The target was ribosomal RNA small subunit methyltransferase E from Oceanispirochaeta, possibly a single domain of it.

Target sequence: MKRDTVKQLLVETSLSQEESVTLTGKEYHYLCRVRRVKVGEVIELKDSSEKRYNCRILEIKEDSCLIEVGELIQSHIRPYDIHLYLCLCKGKKTDLMIRQATETGVRSITLLDSDFSQVKLKEESREDHKYERWRKIIKEAQQQSGSYINTMLNPLIKFKDLPEIQSDHTIGFFCHQEKLGPSQLADIGKGYNDIHMIIGSEGGLSSGEIEILKKKGYSSLFLGDNVLRAETASLFALAAIMTTMEIT

Starting minibinder sequence: MTEKQRRITELLLRKGYALAEYNRSGDPEERARAWREYDDALRQMREEFGGNDAALAAFIPQELFN

All structures and changes in binding described here were computed, not measured.

## Mutant 1: F65V

In terms of binding the target, F65V presumably made the binder far inferior to the starting design. Phe65, in the binder's C-terminal loop, had rested against a hydrophobic patch formed by target Leu185, Leu221, Leu223, Phe236 and Ala240. The mutant could not be placed reliably on the target, perhaps because the small valine covered too little of that patch in this background. Phe65 was kept.

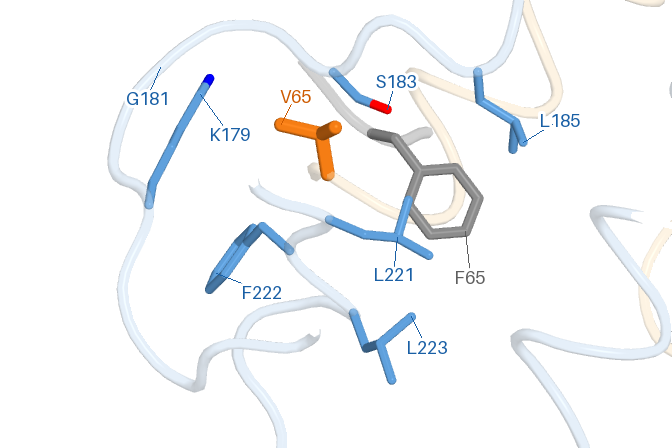
F65V is shown near target Leu185, Leu221, Phe222 and Leu223, with the old side chain in gray, the new one in orange and target residues in blue. Each close-up shows one of several predicted models, with close polar atoms joined by dashes; only those that persist from model to model count as bonds in the text.

## Mutant 2: L13D and L56Y

Together, L13D and L56Y were predicted to weaken binding. Binder Leu13, in helix 1, had contacted target Phe236, and Leu56, in helix 3, had contacted target Ile247. No dependable binding mode emerged for the mutant. Aspartate is costly to bury against an aromatic ring, and tyrosine needs more room than leucine, so either could have been responsible. Neither was retained.

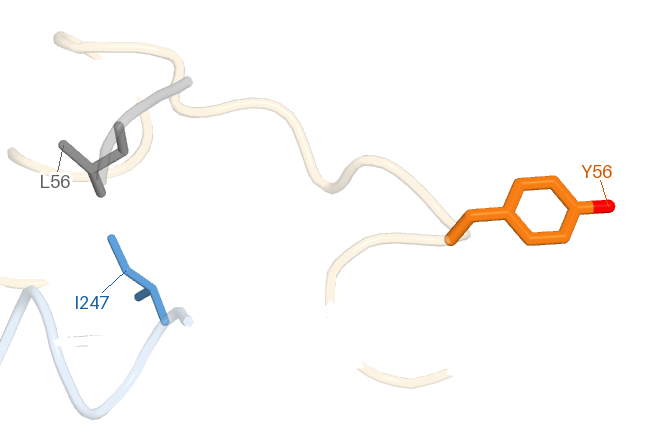
L56Y is shown beside target Ile247, with the mutant superimposed on the earlier design's pose.

## Mutant 3: L13W, D27Y and D53V

Compared with the starting design, the binder carrying L13W, D27Y and D53V showed a large predicted loss of affinity. Besides replacing Leu13 beside target Phe236, the substitutions altered loop residue Asp27, which had grazed target Lys2 and Asp4, and helix 3 residue Asp53, which had touched target Ile247. The mutant's placement was uncertain. Tryptophan may have been too bulky, but the effects could not be separated, and all were discarded.

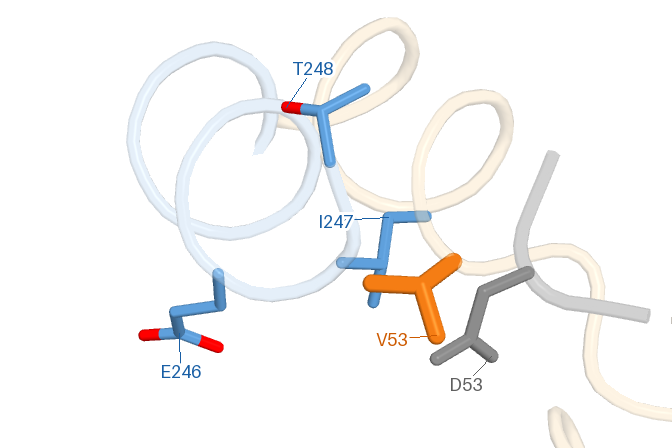
D53V is shown near target Glu246, Ile247 and Thr248, with the mutant superimposed on the earlier design's pose.

## Mutant 4: L13Q and F65I

L13Q with F65I presumably left the binder much poorer at binding than the starting design. Both original residues had contacted target Phe236, and the mutant again lacked a reliable binding mode. A polar glutamine and a smaller, branched isoleucine may together have eroded the hydrophobic contact around that ring. The starting design remained the best so far.

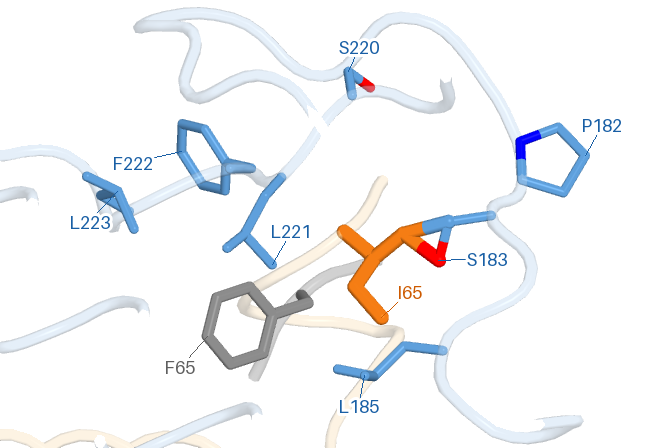
F65I is shown near target Leu185, Leu221, Phe222 and Leu223.

## Mutant 5: A20M

A20M greatly strengthened predicted binding. Ala20, in binder helix 1, had only just reached target Gln100 and Leu235. Methionine lay against both and extended to target Glu103 and Thr104. Its long, flexible side chain probably filled space that alanine had left empty, meeting the leucine and the nonpolar portions of the polar residues. This mutant became the best design so far.

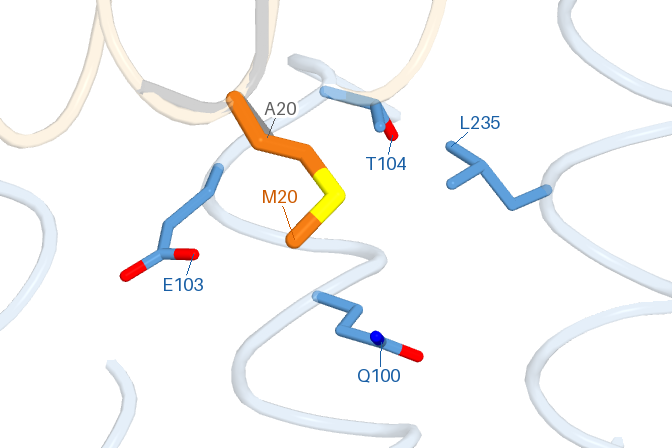
A20M is shown among target Gln100, Glu103, Thr104 and Leu235, with the old binder superimposed on the new pose.

## Mutant 6: R31E and F65M

Relative to the best design so far, the binder with R31E and F65M showed a large loss of computed affinity. In helix 2, Glu31 replaced an arginine that had sat near the like-charged target Arg52, and it formed a salt bridge with target Lys7. Met65, however, lay against target Lys179 and Phe222 instead of the patch that phenylalanine had occupied, and binder Leu13 lost contact with target Thr232. The lost hydrophobic packing may have outweighed the better charge pairing. Both substitutions were dropped.

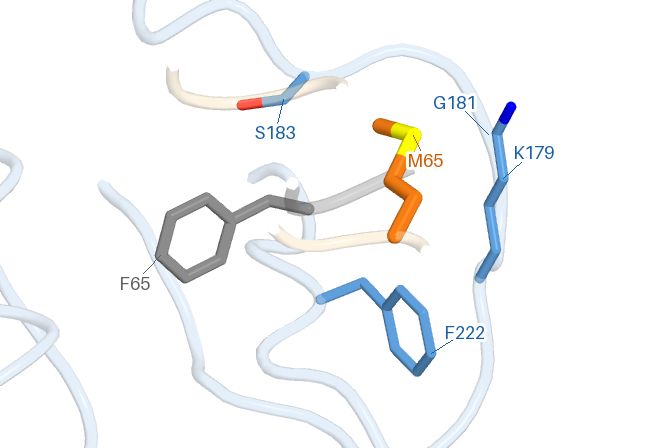
F65M is shown near target Lys179, Gly181, Ser183 and Phe222, with the old binder superimposed on the new pose.

## Mutant 7: Y22R and W35E

For binding the target, Y22R and W35E presumably put the binder on par with the best design so far. Tyr22 in helix 1 and Trp35 in helix 2 had both leaned on target His76. Neither charged replacement held a stable contact, while binder Arg31 gained one with target Lys7. The aromatic contacts with His76 therefore appeared dispensable, though the mutant was not adopted.

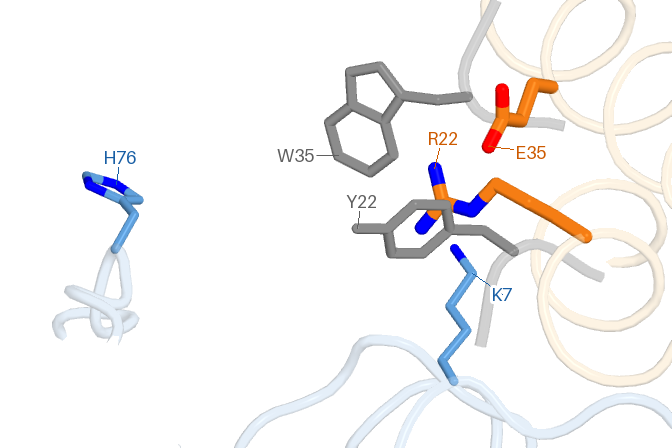
Y22R and W35E are shown with target Lys7 and His76.

## Mutant 8: P61D and F65V

P61D combined with F65V was predicted to strengthen binding. In helix 3, Asp61 preserved the proline's contacts with target Leu185 and Ala186 and added a hydrogen bond to target Ser183. Val65 retained target Leu185, Leu221 and Phe236, lost Leu223 and Ala240, and formed a backbone-to-backbone hydrogen bond with target Phe222. Elsewhere, binder Asn23 gained a backbone hydrogen bond with target Gly146 and contact with Ser147.

F65V alone had fared very poorly in the starting design, so its effect evidently depended on context. Removing the proline may have let the C-terminus settle differently, although Met20 was now also present. Both substitutions were carried forward.

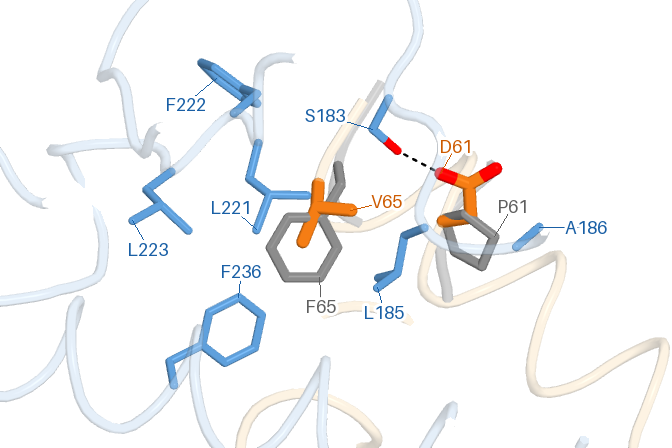
P61D and F65V are shown with target Ser183, Leu185, Ala186, Leu221, Phe222 and Phe236.

## Mutant 9: G16M, D61S and V65M

Against the best design so far, the binder carrying G16M, D61S and V65M showed a predicted gain in affinity. Gly16, in helix 1, had scarcely met target Leu235 and Ala239, whereas methionine contacted target Thr104, Leu238, Ala239 and Met242. Ser61 stayed against target Leu185 and Ala186 but gave up the hydrogen bond to Ser183. Met65 kept the valine's contacts and also reached target Ala240.

Binder Ile60 gained contact with target Thr243, and binder Asn66 hydrogen-bonded to the target Ser183 backbone. Binder Leu12 and Leu19 lost target Ala240 and Met242, respectively. Fuller hydrophobic packing plausibly explained the gain, but no single substitution could be credited. All three entered the best design so far.

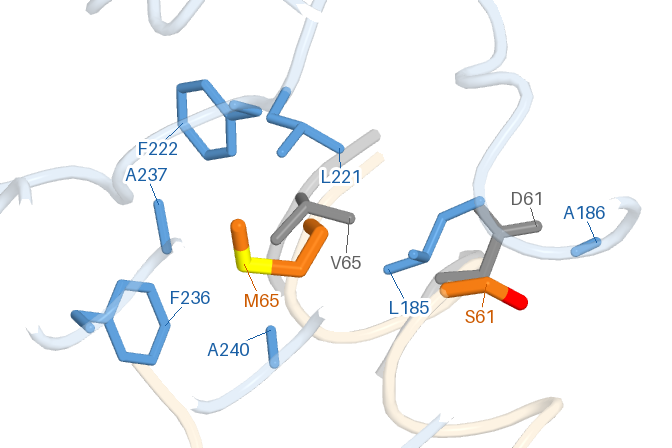
V65M and D61S are shown with target Leu185, Ala186, Leu221, Phe222, Phe236 and Ala240.

## Mutant 10: D53E

In binding terms, D53E presumably made the binder about equal to the best design so far. Glutamate touched target Ile247 from helix 3 just as aspartate had, so the extra methylene group appeared to add little. Asp53 was kept.

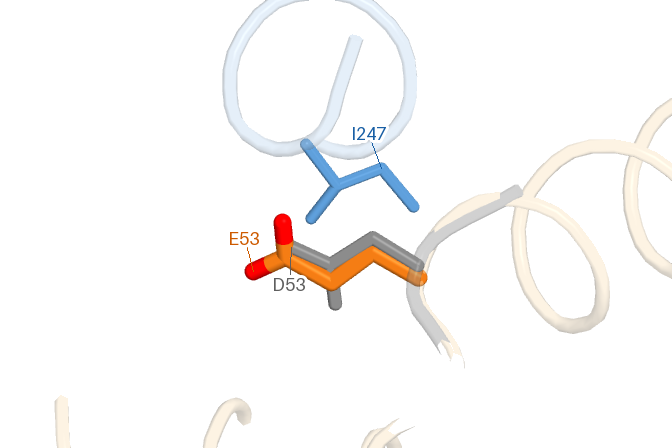
D53E is shown beside target Ile247.

## Mutant 11: L19M and S25T

L19M and S25T left predicted binding essentially unchanged. In helix 1, Met19 maintained the leucine's contact with target Thr104 and added Met242, while loop residue Thr25, like serine, only brushed target Gln144. Binder Tyr22 and Trp35 lost target His76, and binder Met45 lost target Thr243. These changes may have been minor or may have offset each other. The mutant was not taken further.

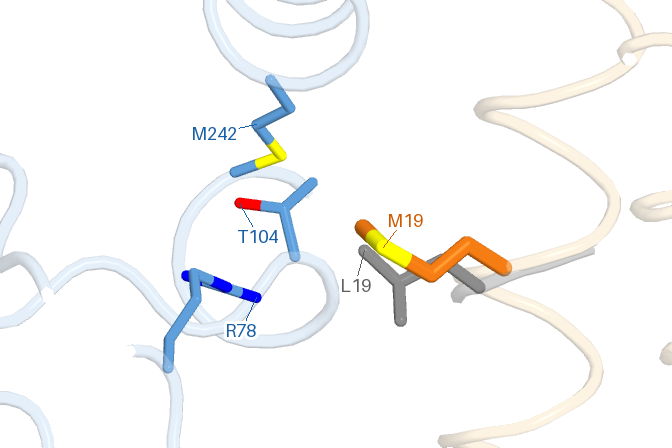
L19M is shown with target Arg78, Thr104 and Met242.

## Mutant 12: R24L

In comparison to the best design so far, the R24L binder showed a loss of modelled affinity. Arg24, at the end of helix 1, had both lain against target Glu103 and formed a salt bridge with it. Leucine preserved the contact but could not pair with the charge, suggesting that the salt bridge mattered. Arg24 was retained.

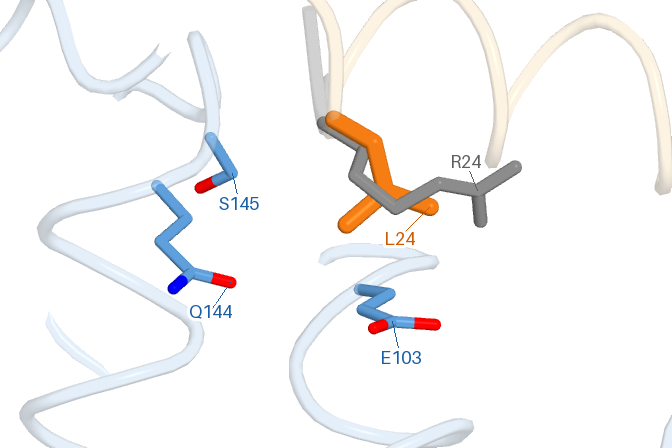
R24L is shown with target Glu103, Gln144 and Ser145.

## Mutant 13: M1Q, K15Y and R24A

M1Q, K15Y and R24A presumably made the binder far inferior to the best design so far in binding the target. Gln1 lost the N-terminal methionine's marginal contact with target Asp225. In helix 1, Lys15 had hydrogen-bonded to target Thr243 and formed a salt bridge with Glu246, whereas tyrosine rested on target Ala239 and Met242. Ala24 lost target Glu103 and merely skimmed Gln144 and Ser145.

Binder Leu13, Leu19 and Tyr22 also lost target Leu235, Thr104 and His76, respectively. Removing the salt bridges along helix 1 was a likely cause, although the share of Lys15 was not isolated. None of the substitutions was kept.

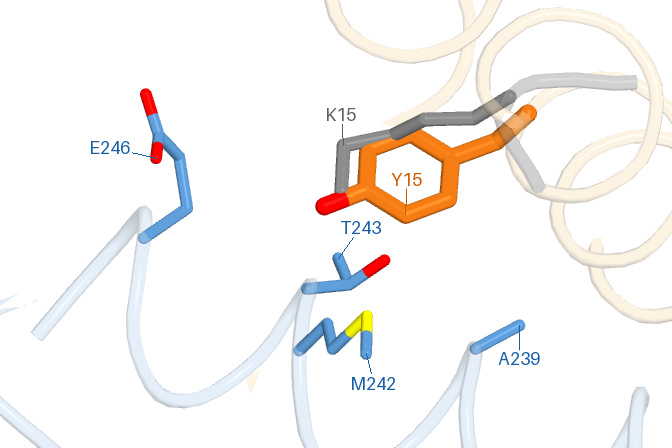
K15Y is shown with target Ala239, Met242, Thr243 and Glu246.

## Mutant 14: M1Y and G26I

M1Y together with G26I was predicted to weaken binding. Tyr1 contacted target Gly224, where methionine had grazed Asp225. Ile26, in the loop after helix 1, lay against target Thr5, which glycine had only approached, along with Gln144. Meanwhile, binder Leu19 lost target Thr104, and binder Asn23 lost a backbone hydrogen bond to target Ser145 and contact with Ser147. Replacing the flexible glycine may have distorted the nearby helix end, but its effect was not separable from that of M1Y. Both were rejected.

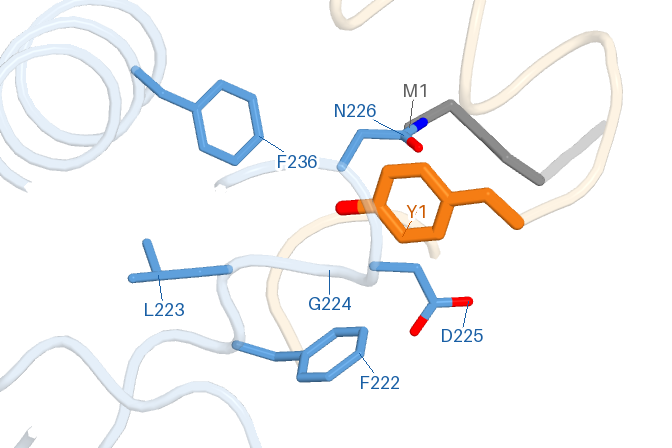
M1Y is shown near target Phe222, Leu223, Gly224, Asp225 and Asn226.

## Mutant 15: R24L and M45L

Compared with the best design so far, the binder bearing R24L and M45L showed a large predicted drop in affinity. Leu24 again touched target Glu103 without a salt bridge. In helix 2, Leu45 hardly reached target Thr243, which methionine had contacted. The loss exceeded that for R24L alone, suggesting that methionine's reach was useful, at least in this combination. The mutant was set aside.

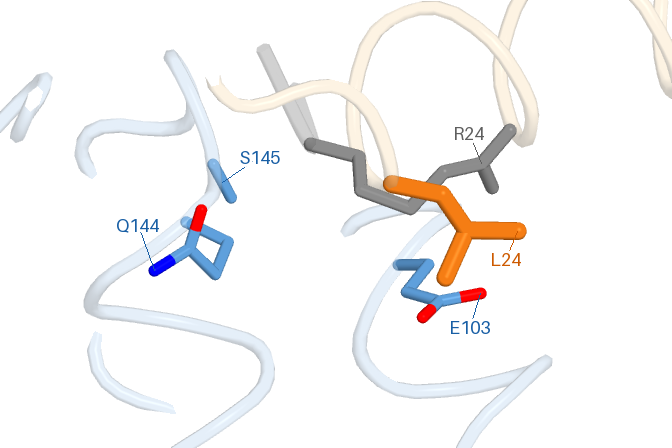
R24L is shown near target Glu103, Gln144 and Ser145.

## Mutant 16: M16G and Y17R

As to binding, M16G and Y17R presumably left the binder level with the best design so far. Returning to glycine removed the contacts of Met16, leaving only faint ones with target Leu235 and Ala239. Arg17, also in helix 1, largely gave up the tyrosine's contact with target Leu235. Binder Leu12 regained target Ala240, while binder Ile60 lost Ala240 and Thr243. The contacts did not explain why losing so much packing cost so little. Met16 and Tyr17 were kept.

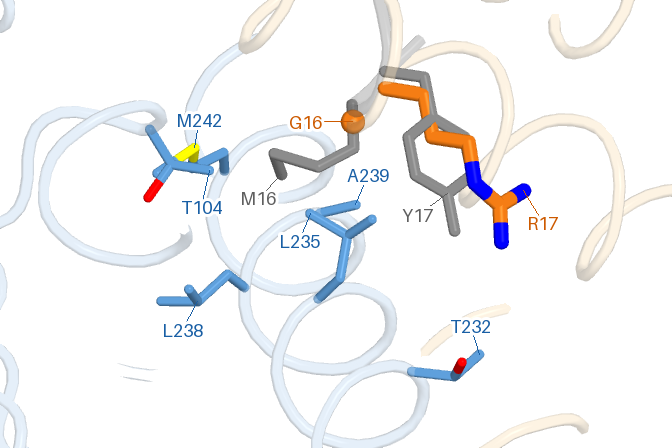
M16G and Y17R are shown with target Thr104, Leu235, Leu238, Ala239 and Met242.

## Mutant 17: Y17R

Y17R alone left computed binding about the same. Arginine again only brushed target Leu235, so the tyrosine's contact seemed to contribute little. Taken with the previous mutant, this suggested that Met16 was not essential either. The substitution was not adopted.

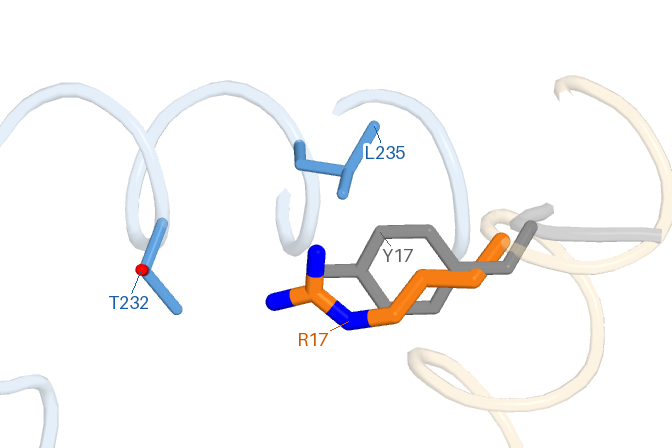
Y17R is shown with target Thr232 and Leu235.

## Final design and target preferences

The best design overall was mutant 9, which differed from the start by G16M, A20M, P61S and F65M. Its interface was modelled with confidence, and it was predicted to bind far better than the starting design.

Final sequence: MTEKQRRITELLLRKMYALMEYNRSGDPEERARAWREYDDALRQMREEFGGNDAALAAFISQELMN

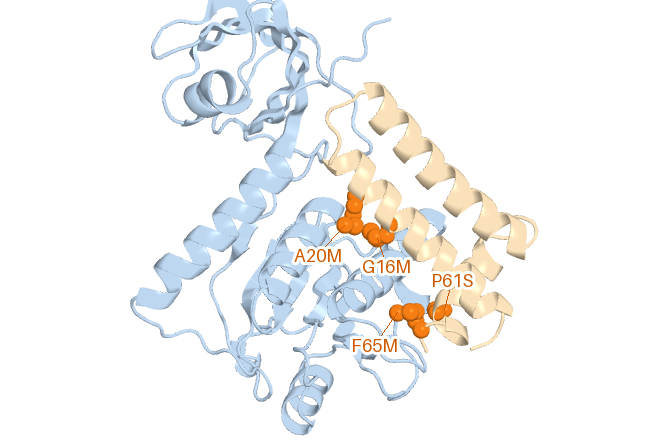
The final complex is shown with the target in pale blue, the binder in pale orange and the side chains that differ from the start as orange spheres.

The predictions favored a binder that covered the target's hydrophobic helical surface around Leu235, Phe236, Ala239 and Ala240, using residues such as Leu12, Leu13 and Ile60. The clearest gain came from a long nonpolar side chain at binder position 20, reaching target Gln100, Glu103, Thr104 and Leu235. Position 65 called for a hydrophobic residue on target Leu185, Leu221 and Phe236. Valine and methionine were favored there only in designs that also had Met20 and aspartate or serine in place of Pro61.

Around this core, the predictions favored a positive charge at binder position 24 for target Glu103. Less directly, they supported Lys15 opposite target Glu246 and Met45 against target Thr243. Binder positions 16, 17, 19, 22, 25 and 35 tolerated the substitutions tried, and position 53 accepted either acidic residue.

The changes to avoid, on these predictions, were removing the salt bridges and shrinking Phe65 in the otherwise unchanged starting design. Polar or very bulky residues at position 13, and bulky ones at positions 1 and 26, were also disfavored, though they were tested only in combinations.